# Reshaping a minibinder against a rust fungus gag domain

The binder covers a largely helical, hydrophobic surface, edged with charged residues, on a retrotransposon gag domain-containing protein from Austropuccinia psidii MF-1. All structures and binding outcomes here are computed predictions, not experimental measurements.

Target sequence: MEFIRGIDMIKEDFQLPDRLVTARFNTLFTGSPHRWYMKLRQAHGHQRWTWWKTQIINKWANDARRFKVETAFESSKFNADKDKALPWFCQQKDRLTALYPDMSELMIHRKIL

Starting binder, 67 residues: MSPLSEKAIEEAKELFKKLMRENGMSLKEVQKEIRKFVKEKSSPPMSNEEFGLLILDLNFADFRDNQ

Computed backbone of the complex, before any changes:
């Protein structure tokens, strides 16, 4: 969020056209973010800063959501004193399905049990 | 076509980071200090647009370093 607000401020303060800002994304992104950028650029062509702002916010929110689900899955241990088996298993399965929609039932069971 | 050397650009990155993180300066205050630094280092002088693009680069480099 602060990153996006910083870009907005700089663009406004120096009256930078959208094309100059978006053209620099190829040089501003590195590693995994750069591959993400290239996929979107190839699929959607040139887009305005407002479009890219939405994509960046969505990716950041999605990555944050995934991290929370991963953490909840890895930290949850079956506790017979507090948990009922079926509800606990279904919650763990729901977490894995949210992270990996195409994971087979066999692999889901292996990861949980 | 950058009016700054690669070394000067790296020095500007470190200065930007220091002013933002260690001194707690606002982005506007940092821009003023970076402009002073660049004025001494660039030949020919940067246009306002070129300077704005430099600040954009420095801001993004700072973001990457604080991931």
């Amino acid at each position: 969020m602060e990153f996006i607000r910083g870009i907005d401020m700089i663009k406004e303060d120096f009256q930078l056209p959208d094309r100059l800002v978006t053209a620099r994304f190829n040089t501003l992104f590195t590693g995994s973010p750069h591959r993400w950028y290239m996929k979107l650029r190839q699929a959607h062509g040139h887009q305005r800063w407002t479009w890219w702002k939405t994509q960046i916010i969505n990716k950041w929110a999605n990555d944050a959501r995934r991290f929370k689900v991963e953490t909840a899955f890895e930290s949850s241990k079956f506790n017979a004193d507090k948990d009922k088996a079926l509800p606990w298993f279904c919650q763990q399965k729901d977490r894995l399905t949210a992270l990996y929609p195409d994971m087979s039932e066999l692999m889901i069971h292996r990861k949980i049990l | 076509m950058s009016p700054l050397s690669e070394k000067a650009i790296e020095e500007a990155k470190e200065l930007f980071k220091k002013l933002m993180r260690e001194n707690g300066m606002s982005l506007k205050e940092v821009q003023k200090e970076i402009r002073k630094f660049v004025k001494e280092k660039s030949s020919p002088p940067m246009s306002n647009e070129e300077f704005g693009l430099l600040i954009l680069d420095l801001n993004f480099a700072d973001f990457r370093d604080n991931q």

At the outset, the binder's second helix lies against target G6, M9, I10 and F14, with a salt bridge to D13. Its third helix crosses target F3, I7, I10, F14, L16, L20, V21 and L28, with a salt bridge to R24. Each step makes one or more swaps in the running best and is compared with it.

## 1. Q31→L and L53→Y

Binder Q31 rests on target F14, while binder L53 touches target L16, L20 and R24. The pair ranks worse and is dropped.

L31 moves to target M9, Y53 misses target L16, and binder E49 and L56 lose target L20 and I10, respectively. Extra hydrophobicity or bulk seems of little use when it displaces existing packing.

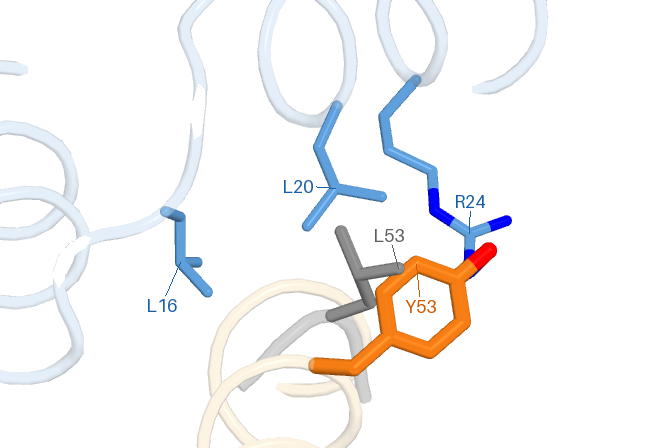
Binder L53→Y beside target L16, L20 and R24, with the old side chain gray, the new one orange and target residues blue. These views use one predicted model apiece and draw its polar contacts as dashes; the description keeps to bonds found in a majority of the models.

## 2. E49→W and F60→W

Binder E49 lies against target L20, and binder F60 against target F3 and L28. With both swaps, the design is less likely to bind, by the model, and neither is kept.

The model cannot place this binder reliably, so there are no new contacts to interpret. Crowding by either large ring is only a guess.

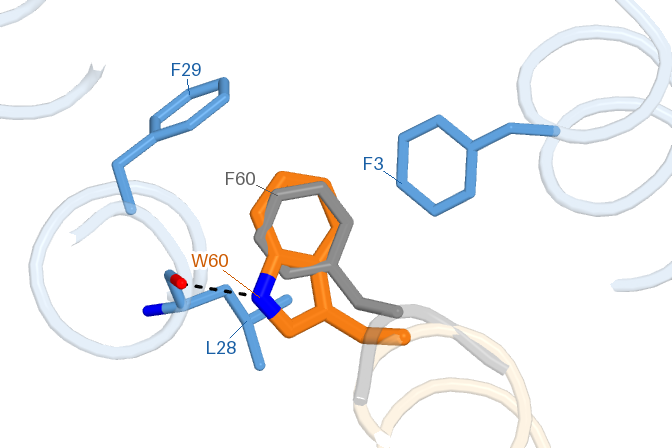
Binder F60→W with target F3, L28 and F29.

## 3. N59→Y

Binder N59, on the third helix, touches only target I10. Computed binding goes up, and Y59 enters the running best.

The tyrosine packs against target F3, G6, I7 and I10 and hydrogen bonds to the backbone of E2 and F3. Glycine has no side chain, so G6 probably leaves room for a ring to lie against the helix while its hydroxyl reaches the backbone.

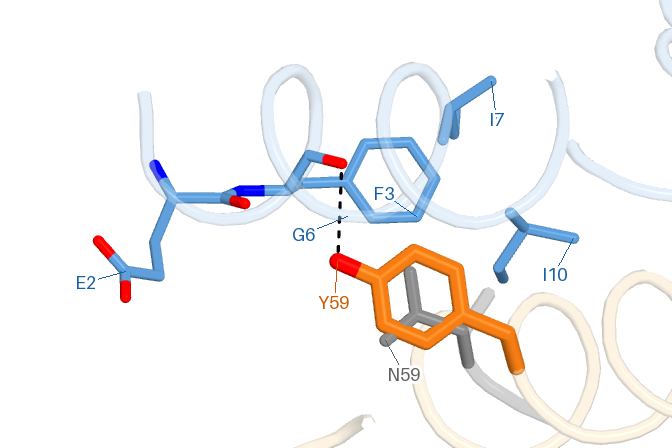
Binder N59→Y with target E2, F3, G6, I7 and I10.

## 4. P44→E and R64→E

Binder P44 sits in a loop with no lasting target contact. Binder R64 touches target L28 and hydrogen bonds to the backbone of target T27. The combination is predicted to be damaging and is set aside.

E44 stays off the target, while E64 reaches target F29 and T30 and hydrogen bonds to T30. Binder L56 and F60 shift from target R24 toward L28 and F29. These contacts do not explain the decline, which could come from either added negative charge or the lost proline.

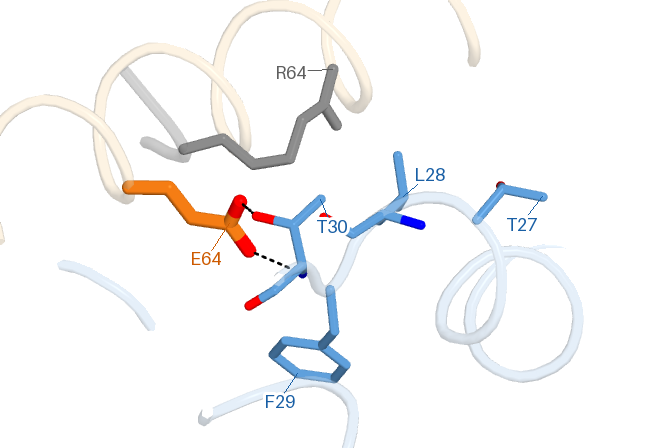
Binder R64→E with target T27, L28, F29 and T30.

## 5. Q31→M

Binder Q31, on the second helix, packs against target F14. Predicted binding is essentially unchanged, so glutamine stays.

Methionine makes the same contact. A flexible chain of similar length apparently serves equally well here, polar or not.

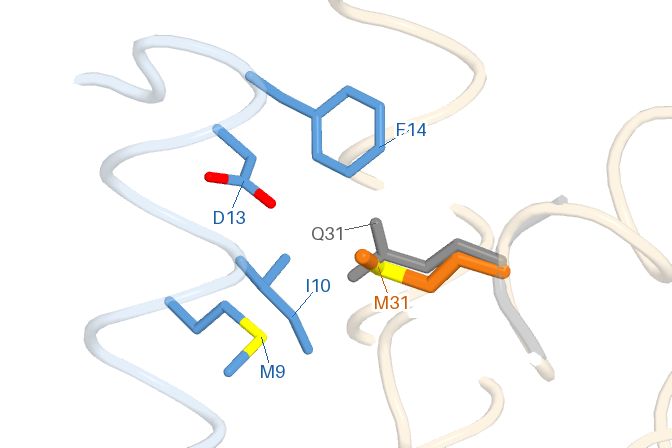
Binder Q31→M with target M9, I10, D13 and F14.

## 6. L27→M, Y59→I and R64→N

Binder L27 covers target G6, M9 and I10. Binder Y59 lies along the target's first helix, bonded to its backbone, and binder R64 bonds to the backbone of target T27. Together the swaps are predicted to be advantageous, and all three are carried forward.

M27 touches only target M9, and I59 only target F3 and G6. N64, however, packs on target F29 and T30 and hydrogen bonds to T30 and the backbone of L28 and T30. Binder F60 also gains target F29. A short amide, able to donate and accept hydrogen bonds, plausibly suits this loop, though no swap is isolated here.

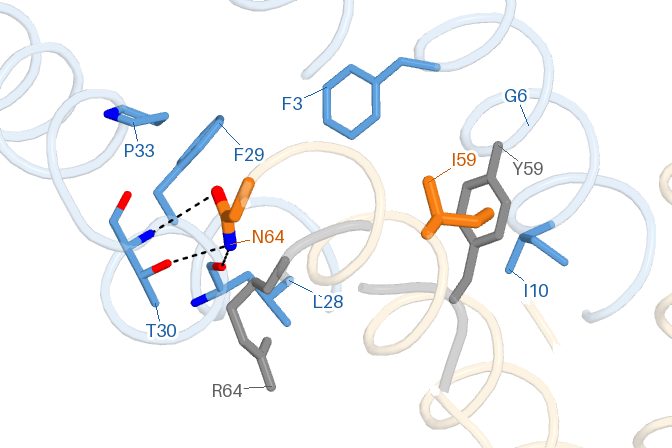
Binder Y59→I and R64→N with target F3, G6, I10, L28, F29, T30 and P33.

## 7. M27→F, G52→M and D57→E

Binder M27 touches target M9, and binder G52 only grazes target I10, F14 and L16. Binder D57 forms the salt bridge with target R24 and touches L28. Computed binding goes down, leaving the running best as it is.

F27 covers target G6, M9 and I10, and M52 packs against target I10, F14 and L16. But E57 loses the salt bridge, and binder E49 and L53 leave target L20. The added bulk may push the helices apart, or glutamate may be too long to pair well.

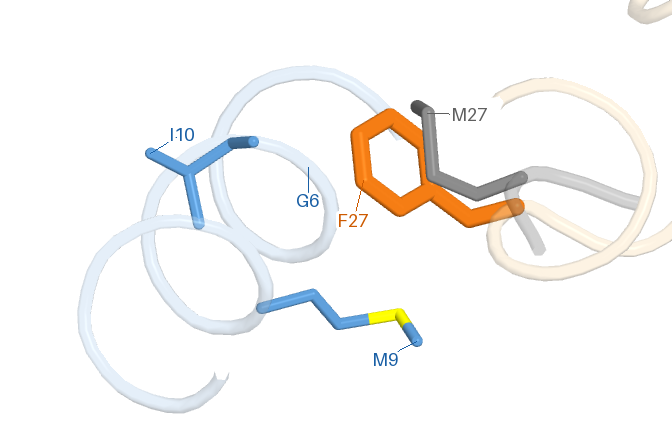
Binder M27→F with target G6, M9 and I10.

## 8. E49→Q

Binder E49 rests on target L20. The swap is predicted to be tolerated, with no clear gain, and is not adopted.

Q49 keeps that contact, suggesting that the side chain's carbon stem matters more than its charge.

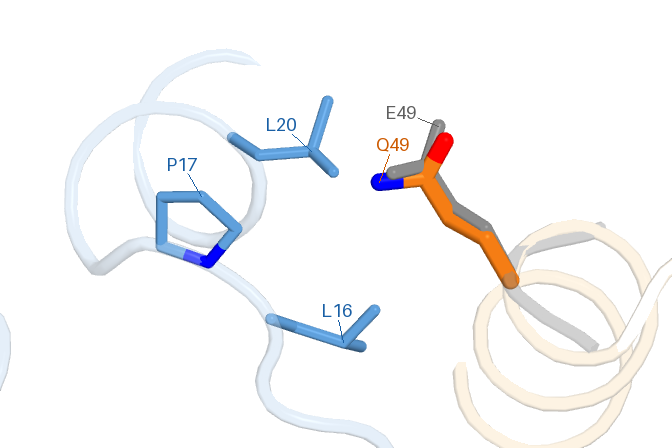
Binder E49→Q with target L16, P17 and L20.

## 9. I59→Y and F63→W

Binder I59 touches target F3 and G6, and binder F63 now sits among target F3, F29, P33 and W60. Predicted binding is improved, and both swaps join the running best.

Y59 recovers target I7 and I10 and its backbone hydrogen bonds to target E2 and F3. W63 keeps phenylalanine's partners, perhaps covering them more fully with its broader ring. Binder Q31 also gains a hydrogen bond to target D13. Step 3 supports a role for tyrosine, but the shares of this gain cannot be separated.

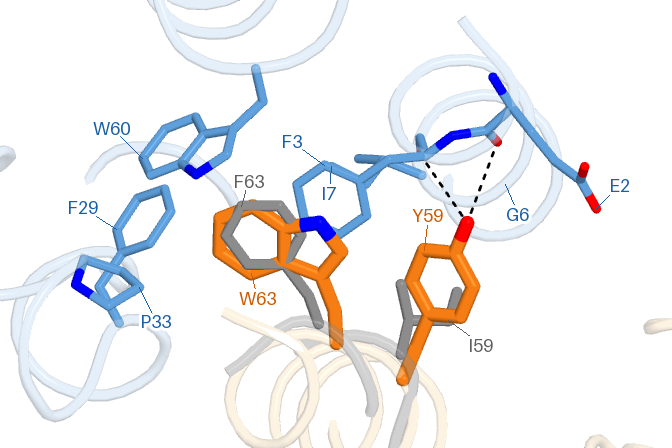
Binder I59→Y and F63→W with target E2, F3, G6, I7, F29, P33 and W60.

## 10. S2→D, M27→L and W63→H

Binder S2 makes no persistent target contact, M27 touches target M9, and W63 lies among target F3, F29, P33 and W60. This design ranks far worse and is discarded.

D2 remains away from the target, and L27 regains target G6 and I10. H63 holds only target F3, while binder Q67 loses its hydrogen bond to target W60. The smaller, more polar ring is the likeliest cause, as it leaves most of a hydrophobic patch uncovered.

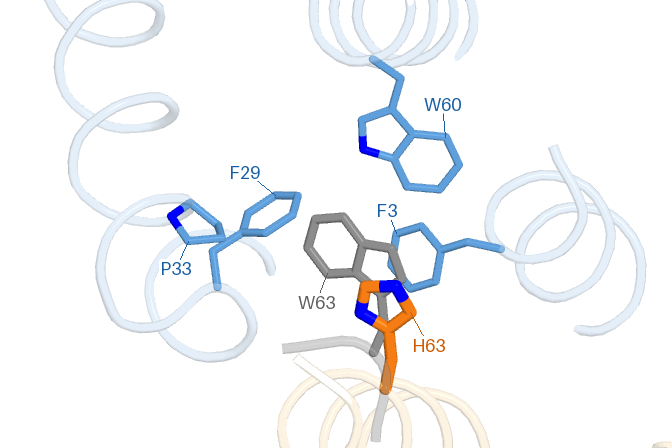
Binder W63→H with target F3, F29, P33 and W60.

## 11. K28→P and F60→L

Binder K28 pairs with target D13, and binder F60 nestles among target F3, I7, F25, L28 and F29. Computed binding falls sharply, so both original residues stay.

P28 gives up the salt bridge, and proline may also distort the second helix. L60 picks up target R24 but no longer reaches F25 or F29. Either the lost charge pair or the lost aromatic packing could account for the fall.

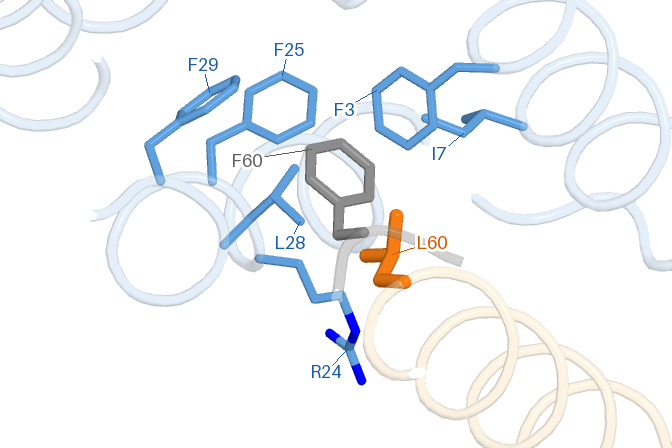
Binder F60→L with target F3, I7, R24, F25, L28 and F29.

## 12. K28→R, F51→T and N64→R

Binder K28 bridges to target D13, F51 touches target F14, and N64 hydrogen bonds to target L28 and T30. The model rates this variant less likely to bind, and it is not kept.

R28 preserves the salt bridge and adds target M9, and T51 still touches target F14. R64 retains only the backbone bond to target L28, and binder W63 loses target F29 and P33. The long arginine at 64 may unseat its neighbor.

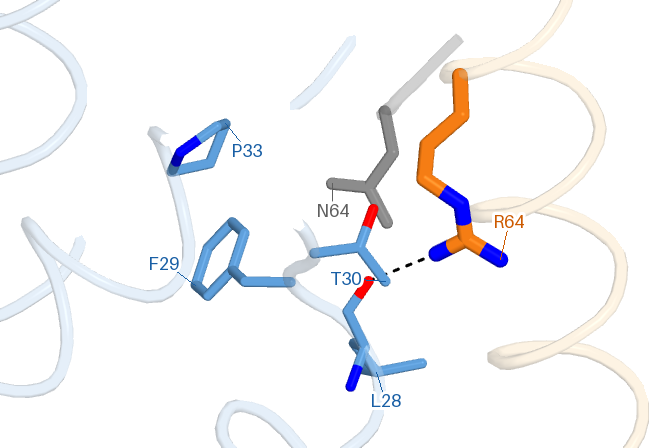
Binder N64→R with target L28, F29, T30 and P33.

## 13. Y59→L and W63→D

Binder Y59 lines the target's first helix, and W63 spans target F3, F29, P33 and W60. Predicted binding is greatly reduced, and the running best stands.

No dependable arrangement of the complex emerges. Removing both rings, and bringing a charge to a hydrophobic patch, probably leaves too little to hold this end of the binder.

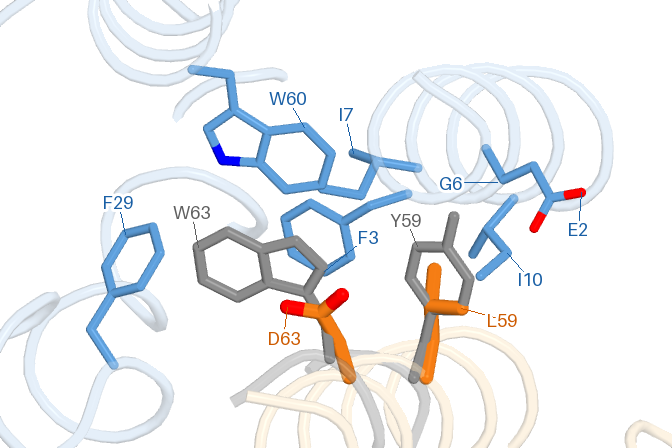
Binder Y59→L and W63→D with target E2, F3, G6, I7, I10, F29 and W60.

## 14. W63→Y

Binder W63 contacts target F3, F29, P33 and W60. This single swap is predicted to be very damaging, so tryptophan remains.

Y63 touches only target F3, and binder F60 slips off target F29. Being aromatic is evidently not enough. Phenylalanine reached the whole patch in the design from step 6, so tyrosine's hydroxyl may be a poor fit here.

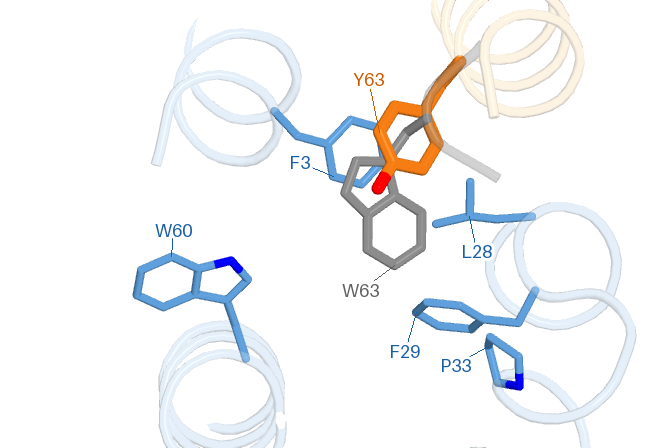
Binder W63→Y with target F3, L28, F29, P33 and W60.

## 15. K28→R and N64→R

Binder K28 pairs with target D13, and N64 bonds to target L28 and T30. These swaps, which repeat step 12 without F51→T, rank far worse than the running best and are dropped.

R28 again keeps the salt bridge, but R64 merely brushes target T27, L28 and T30, and binder W63 loses target P33 and W60. That points toward position 64. The contacts leave it unclear why the decline is steeper than in step 12.

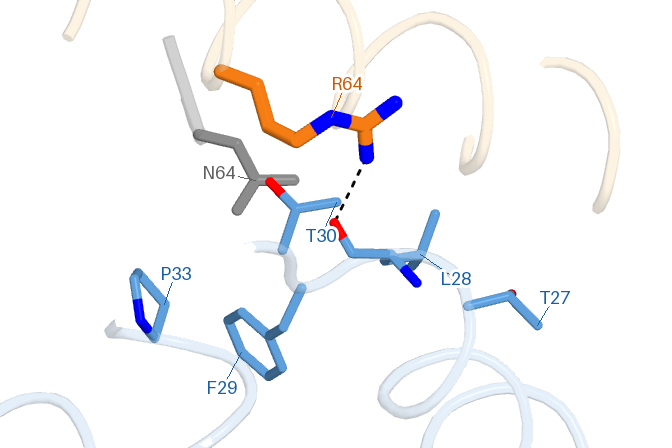
Binder N64→R with target T27, L28, F29, T30 and P33.

## 16. N64→F

Binder N64 packs on target T30 and hydrogen bonds to it and to the backbone of target L28. With phenylalanine, computed binding goes down, and asparagine is retained.

F64 cannot form these side-chain hydrogen bonds. It packs on target F29 and P33, the very residues binder W63 now loses, so the two rings appear to compete for one surface.

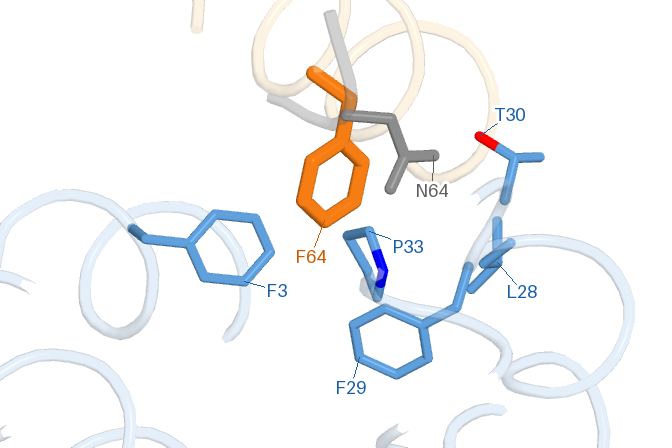
Binder N64→F with target F3, L28, F29, T30 and P33.

## 17. W63→F and N64→T

Binder W63 covers target F3, F29, P33 and W60, while N64 bonds to target L28 and T30. The variant is much less likely to bind, by the model, and is rejected.

F63 keeps only target F3, T64 scarcely reaches target L28, and binder Q67 loses target P33 and W60. Phenylalanine covered the patch when N64 was beside it, so the asparagine may help position the ring, although Y59 is also a difference from that design.

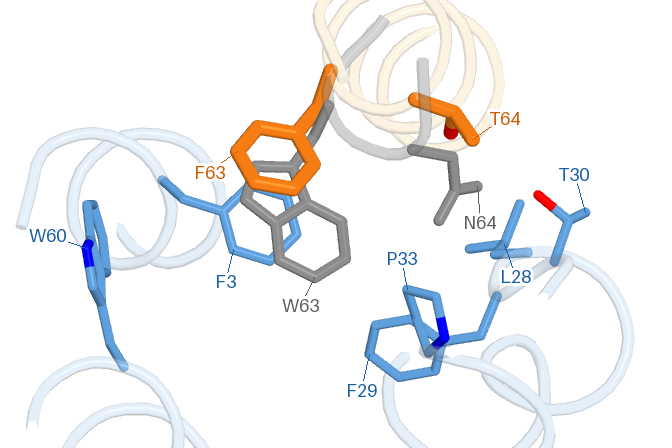
Binder W63→F and N64→T with target F3, L28, F29, T30, P33 and W60.

## What this target wants from a binder

The overall best is the design from step 9. It carries L27→M, N59→Y, F63→W and R64→N, ranks far better than the start, and has a confidently predicted interface.

Final binder: MSPLSEKAIEEAKELFKKLMRENGMSMKEVQKEIRKFVKEKSSPPMSNEEFGLLILDLYFADWNDNQ

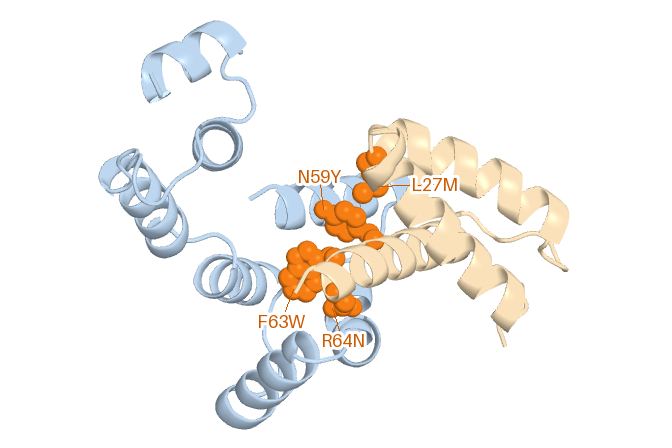
The whole final complex, with the target pale blue, the binder pale orange and side chains that differ from the start as orange spheres.

The predictions favor a cluster of aromatic rings at the end of the binder's third helix. Tyrosine at 59 lies over target G6 and bonds to the backbone of E2 and F3. Phenylalanine at 60 reaches target F25 and F29, and tryptophan at 63 spans target F3, F29, P33 and W60. Beside them, the model prefers asparagine at 64, whose short amide bonds to target L28 and T30.

The best-ranked design also keeps binder L53, I55 and L56 on the hydrophobic surface, with salt bridges from binder K28 to target D13 and binder D57 to target R24. Positions 31 and 49 accept similarly sized replacements without predicted gain, and M27 is never tested alone.

The predictions argue against tyrosine at 63 and phenylalanine at 64. From combined swaps, they also caution against small polar or charged residues at 63, arginine at 64, proline in the second helix, and added bulk that displaces existing packing.